# Recognition of a prophage protein by a nanobody

The target is a prophage protein from Enterobacteriaceae.

Target sequence: MRQVPFEVLMHAEDALAYSNQALAMLEIWMDSLGEGDEHESNCVAAIFSLVHESKDRLQKAQEAYSEKRA

Starting nanobody, numbered sequentially along its chain: QVQLVESGGGMVQPGGSLRLSCAASGFTFPHWNMSWVRRAPGKGPEWVSYIDVFTGEIIYADSVKGRFTISRDNAKNTLYLQMNSLKPEDTALYYCARPSILDPDDPKYWGQGTQVTVSS

Predicted complex (target, then binder):
Amino acid sequence: MRQVPFEVLMHAEDALAYSNQALAMLEIWMDSLGEGDEHESNCVAAIFSLVHESKDRLQKAQEAYSEKRA
Amino acid sequence: QVQLVESGGGMVQPGGSLRLSCAASGFTFPHWNMSWVRRAPGKGPEWVSYIDVFTGEIIYADSVKGRFTISRDNAKNTLYLQMNSLKPEDTALYYCARPSILDPDDPKYWGQGTQVTVSS
């Protein structure tokens, strides 16, 4: 099993923070859209889902790292 | 302007059923998570049920699980709560809420509520 350097964990934590910031901005954007903005809302929701999935993968990677070190 | 209008409340005997409705307008209803929250006399708000449109997850509070069913009709912009086997402890003002997607416990928008009273 390959040992993961602490620097890689630090970059993963930074990526999670950026993902959370992006998700917050996307929610604000989606909240600005009304019933007449369906196409734009579909695009924003799709982007939100992609960023959320990336965040979930990073969290799972961090959890796997922590379990191996415990 | 975001509007949430609850209806369908009333007085019912223990063991009875009610179906609550929430008409939504002013936002892109299909892309937002929705929840039901209730406030019993003299108590703070208690979440009842939650539907997540991104994961498809539906969650219920333990106190209502198996008795209540949340559903939504995106074509009608309407959220529903089917309440079966009602108990006196279900007596509360029931609110439809549109919570933050990132924080389900933050009901940024909610309606005026509809009263449900369960008494023998």

All structures and binding outcomes described here are computed predictions, not laboratory measurements.

## The surface around target Glu27 and Asp31

The nanobody variant Trp32Tyr is predicted to bind more weakly than the starting design, which serves as the template until a variant improves on it. Trp32, in CDR1, lies against Glu27, Met30 and Asp31 of a target helix. The tyrosine variant has no reliable modelled pose, but its smaller ring plausibly covers less of this surface.

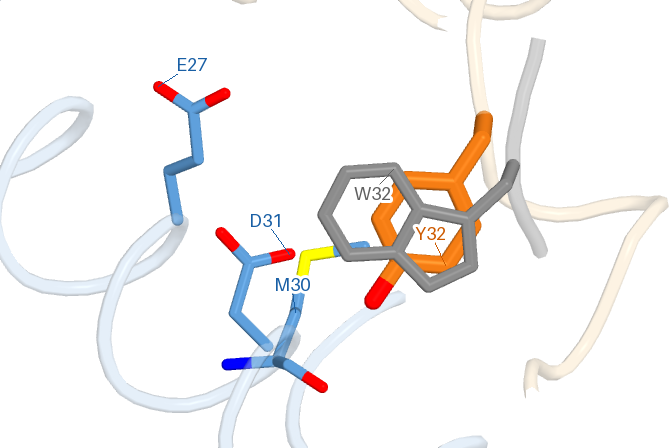
Trp32Tyr, with the old side chain in gray, the new one in orange, and target Glu27, Met30 and Asp31 in blue. These views use one predicted model apiece and draw its polar contacts as dashes; some don't hold up in repeat predictions, and the text doesn't count them.

Ile101Val, in CDR3, also weakens predicted binding. Ile101 hydrogen-bonds to target Glu27 through its backbone and rests against Glu27 and Phe48. The variant cannot be placed with confidence; valine, one carbon smaller, may fill this space less well.

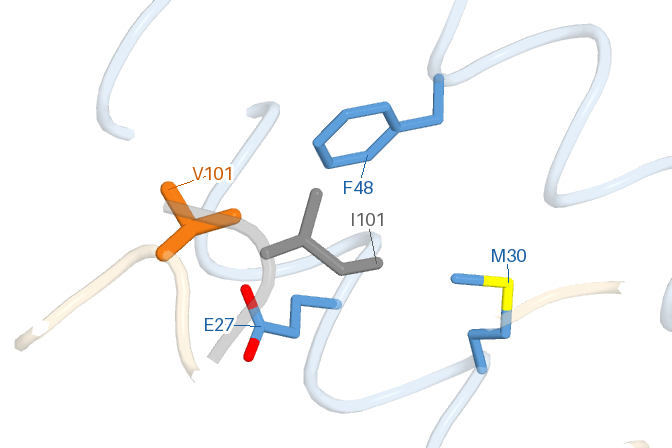
Ile101Val laid onto the template's pose, beside target Glu27, Met30 and Phe48.

With Arg98Asn, the nanobody is predicted to bind more weakly. Arg98 of CDR3 forms a salt bridge with target Asp31. The new arrangement is uncertain, but a short, neutral amide cannot supply that charge pairing.

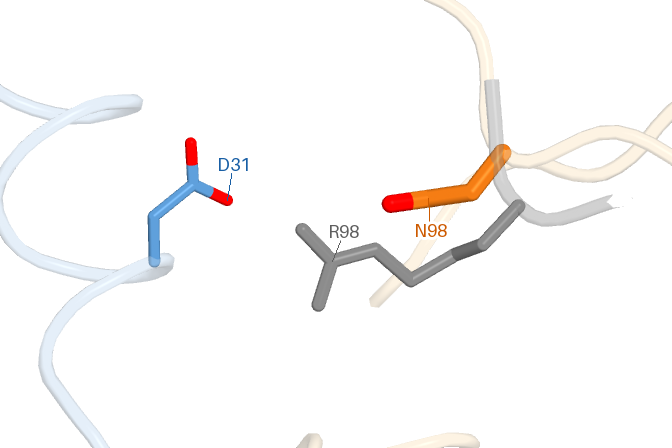
Arg98Asn beside target Asp31.

Thr28Asn + Arg98Phe is likewise expected to bind more weakly. In the template, Thr28 of CDR1 touches and hydrogen-bonds to target Ser41, while Arg98 pairs with Asp31. No dependable pose emerges. Losing the charge may be enough to explain the result, leaving the effect of Asn28 unknown.

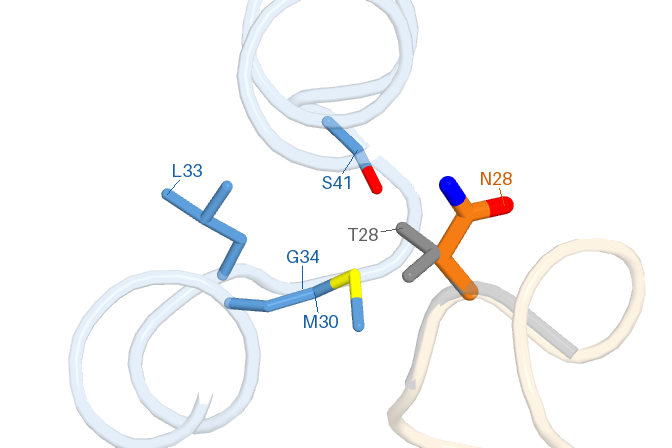
Thr28Asn laid onto the template's pose, near target Met30, Leu33, Gly34 and Ser41.

## The patch of target Leu23, Ala24 and Phe48

Predicted binding weakens with Leu102Lys. Leu102, in CDR3, sits on target Leu23, Ala24 and Phe48, and its backbone hydrogen-bonds to Glu27. The variant's contacts are unresolved, although a charged side chain probably suits this nonpolar patch poorly.

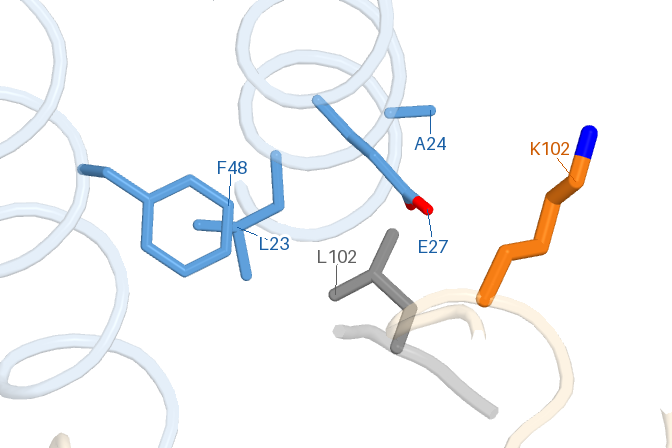
Leu102Lys among target Leu23, Ala24, Glu27 and Phe48.

The pair Phe27Pro + Leu102Tyr is predicted to bind more weakly too. The nanobody's Phe27 only grazes target Leu33 and Glu35, whereas Leu102 occupies the nonpolar patch. Proline might distort CDR1, or tyrosine might crowd the patch; the pose is uncertain and the two effects cannot be separated.

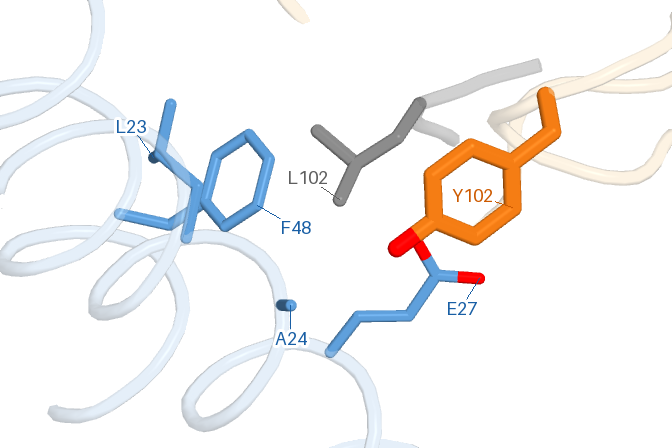
Leu102Tyr laid onto the template's pose, with target Leu23, Ala24, Glu27 and Phe48.

## CDR1 and the target loop

Thr28Pro is predicted to bind more tightly and becomes the template. Proline gives up threonine's hydrogen bond to target Ser41, yet still touches that residue and adds contacts with Leu33 and Gly34 in the target loop. The nanobody's His31 also gains contact with target Met30. Broader packing, perhaps helped by a stiffer CDR1 backbone, appears to outweigh the lost bond.

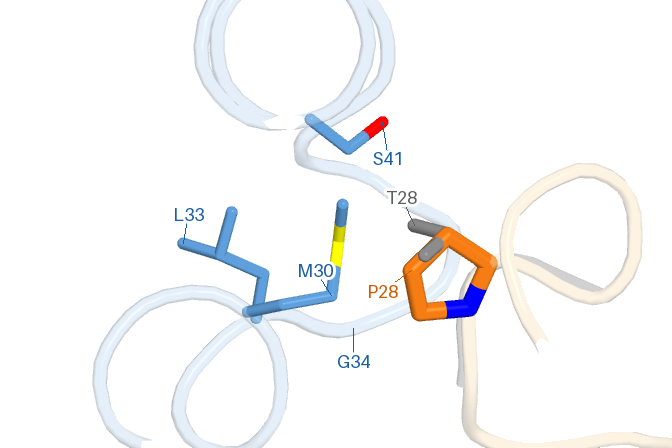
Thr28Pro beside target Met30, Leu33, Gly34 and Ser41.

On this Pro28 template, Trp32His is expected to bind more weakly. No trustworthy pose shows what replaces tryptophan's contacts with target Glu27, Met30 and Asp31. As with tyrosine, aromatic character alone seems insufficient.

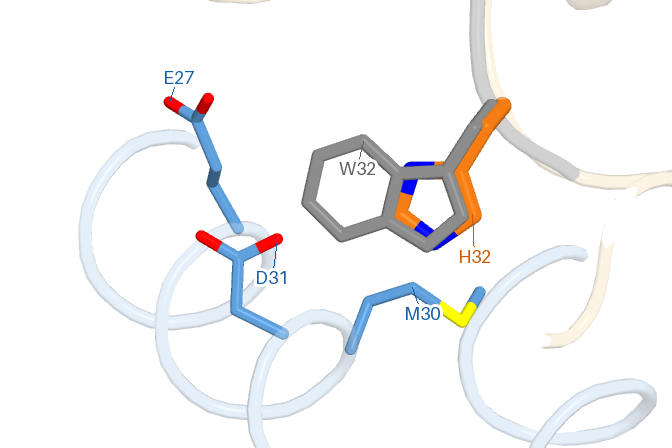
Trp32His with target Glu27, Met30 and Asp31.

## Around target Phe48

Phe54Ile, in CDR2, leaves predicted binding about the same and is not carried forward. Phenylalanine contacts target Phe48, and isoleucine touches both Phe48 and His52. Either hydrophobic side chain seems adequate here, and the added contact brings no evident benefit.

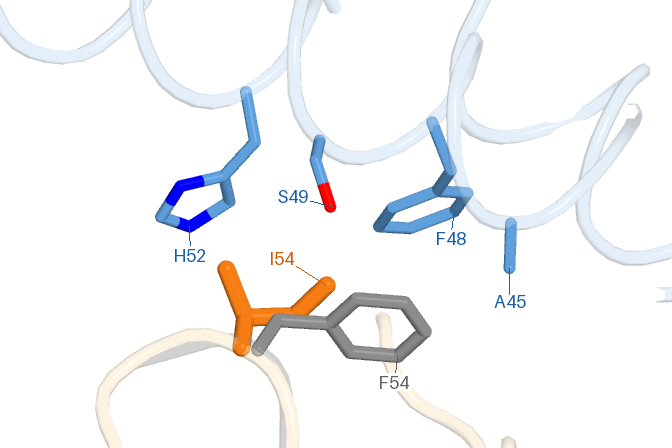
Phe54Ile near target Ala45, Phe48, Ser49 and His52.

Leu102Lys, now made alongside Pro28, is again predicted to bind more weakly. Leucine's contacts with target Leu23, Ala24 and Phe48 disappear, as does the backbone hydrogen bond to Glu27, which lysine merely brushes. This supports the inference that the patch needs a nonpolar partner.

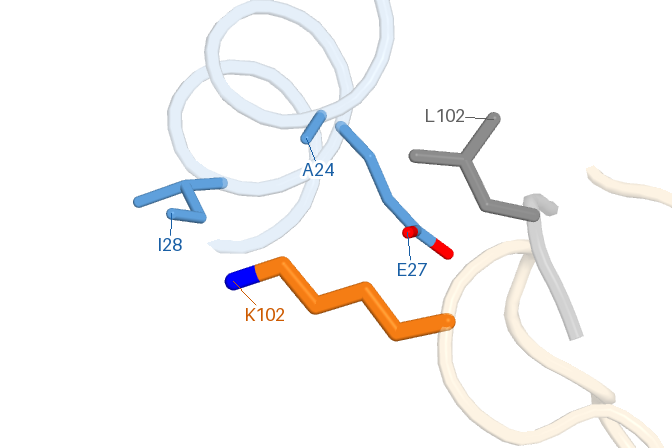
Leu102Lys, with the template laid onto the variant's pose, near target Ala24, Glu27 and Ile28.

## The helix face at target Met30 and Asp31

Trp32Leu is predicted to bind far more weakly than the template. Tryptophan's flat indole spans target Glu27, Met30 and Asp31, whereas the leucine variant finds no convincing placement. Hydrophobicity without that broad shape is apparently not enough.

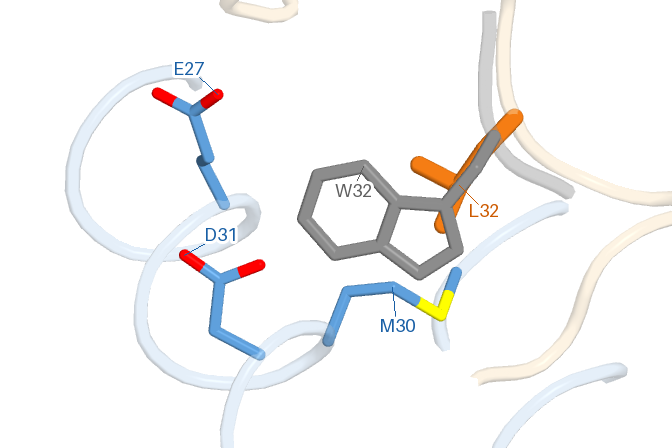
Trp32Leu beside target Glu27, Met30 and Asp31.

A large loss of predicted binding also follows Arg98Pro. The mutation removes the charge that pairs with target Asp31, and the resulting pose is unclear. Proline may additionally strain the backbone at the base of CDR3.

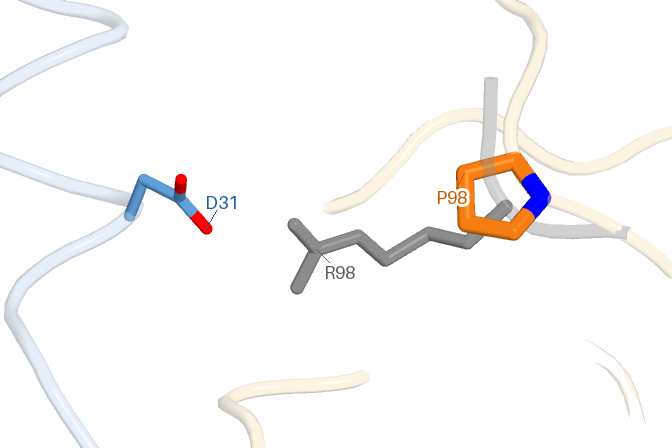
Arg98Pro laid onto the template's pose, with target Asp31.

With Trp32Gln, the nanobody is expected to bind much more weakly. Its position on the target is uncertain, but a flexible, polar side chain seems a poor substitute for a rigid ring lying over target Met30 and its neighbors.

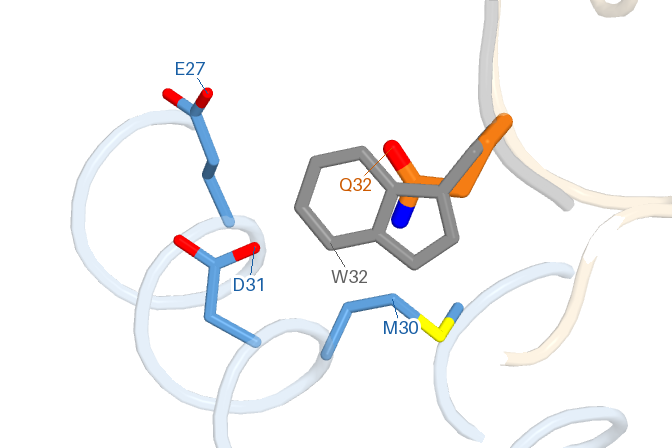
Trp32Gln near target Glu27, Met30 and Asp31.

Trp32Gly, too, is predicted to bind far more weakly. It removes the whole side chain that meets target Glu27, Met30 and Asp31, and yields no reliable pose. Together, the replacements at this position suggest that both the size and the shape of the indole matter.

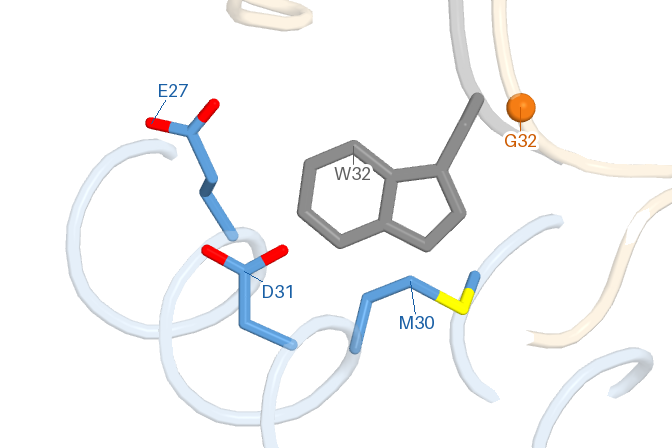
Trp32Gly with target Glu27, Met30 and Asp31.

## The rim near target Leu33 to Glu35

Predicted binding falls sharply with Phe27His + Leu102Ile. In the template, the nanobody's Phe27 lightly touches target Leu33, Gly34 and Glu35, and Leu102 covers Leu23, Ala24 and Phe48. The variant's contacts cannot be assigned. A more polar ring in CDR1, altered branching in CDR3, or both could be responsible.

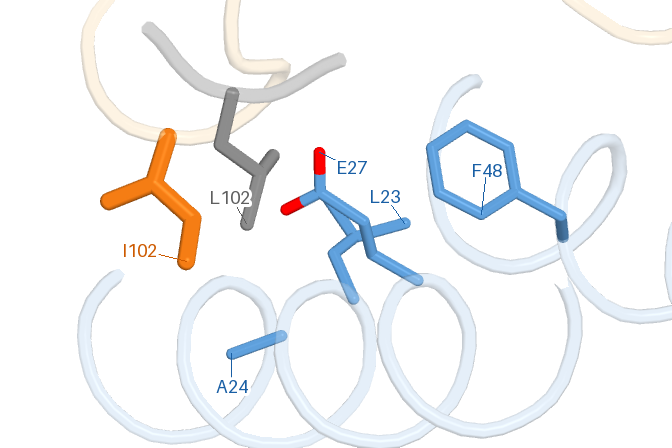
Leu102Ile among target Leu23, Ala24, Glu27 and Phe48.

The single mutation Phe27Leu is predicted to bind more weakly. Leucine skims the same target loop residues as phenylalanine, but contacts shift elsewhere. The nanobody's Trp32 loses its packing against target Glu27 and Met30, and its Ser100 loses a hydrogen bond to Glu27, although Ile101 now reaches target Leu23 and Ala24. Phe27 may therefore act indirectly, supporting the CDR1 shape that positions Trp32.

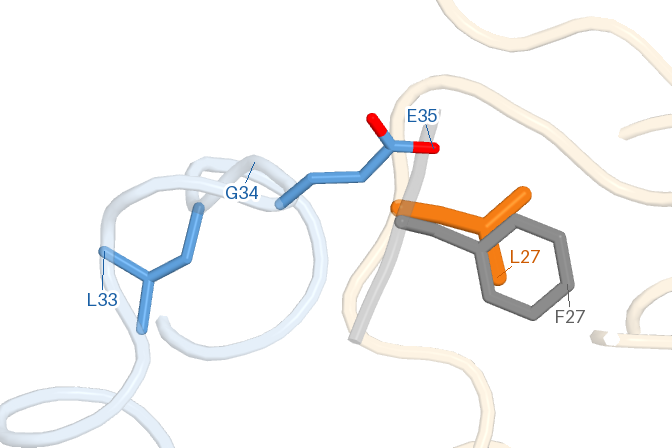
Phe27Leu beside target Leu33, Gly34 and Glu35.

## CDR2 and CDR3 at target Phe48

Phe54Tyr is predicted to bind more tightly, and it joins Pro28 in the template. Where phenylalanine meets only target Phe48, tyrosine lies against Ala45, Phe48 and Ser49. The hydroxyl extends the side chain and may improve its fit along this helix, though no new hydrogen bond is seen. Since isoleucine's added contact with His52 brings no gain, where the packing falls seems to matter.

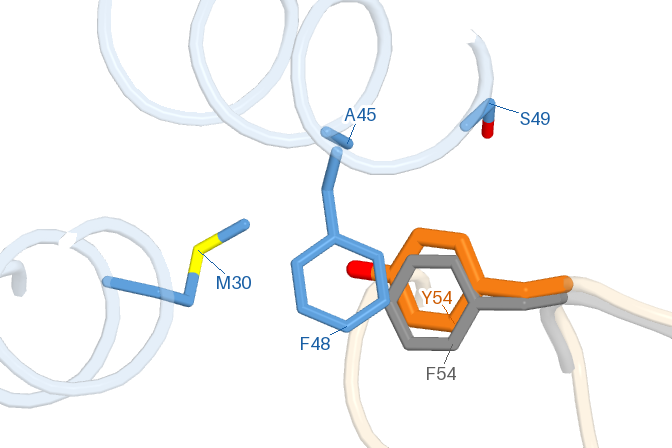
Phe54Tyr with target Met30, Ala45, Phe48 and Ser49.

On that template, Ile101Leu + Asp105Tyr is expected to bind more tightly still, and both mutations are kept. Leu101 retains isoleucine's backbone hydrogen bond to target Glu27 and its packing against Glu27 and Phe48. Position 105 of CDR3 makes no lasting target contact before or after, and Leu102 loses its backbone bond to Glu27. These contacts do not explain the gain, and neither mutation can be credited alone.

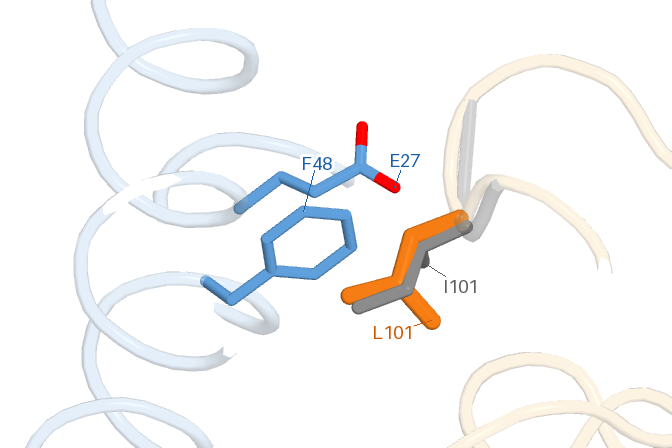
Ile101Leu beside target Glu27 and Phe48.

## The interface as a whole

The best design of the series carries Thr28Pro + Phe54Tyr + Ile101Leu + Asp105Tyr. It is predicted to bind far more tightly than the starting nanobody, and its interface is modelled with moderate confidence.

Final sequence: QVQLVESGGGMVQPGGSLRLSCAASGFPFPHWNMSWVRRAPGKGPEWVSYIDVYTGEIIYADSVKGRFTISRDNAKNTLYLQMNSLKPEDTALYYCARPSLLDPYDPKYWGQGTQVTVSS

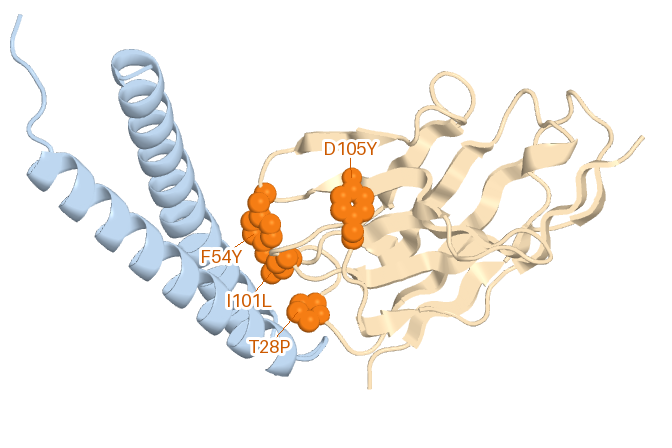
The final complex, with the target in pale blue, the nanobody in pale orange and the side chains that differ from the start as orange spheres.

The predictions favor a binder that lays Trp32 across target Glu27, Met30 and Asp31, pairs Arg98 with Asp31, and covers the patch of Leu23, Ala24 and Phe48 with nonpolar Leu102. The binder's Ser100 and the backbone of residue 101 hydrogen-bond to target Glu27. Further hydrogen bonds, untested by mutation, link binder His31 to target Asn42, and binder Gly26 and framework Asn77 to target Glu35.

Around this core, the predictions prefer proline at 28 against the target loop, tyrosine at 54 against target Ala45 and Phe48, and phenylalanine at 27, probably as a support for CDR1. Leu101 and Tyr105 are favored as a pair. The changes to avoid, by the same predictions, are a smaller side chain at 27, 32 or 101, loss of the positive charge at 98, and lysine at 102.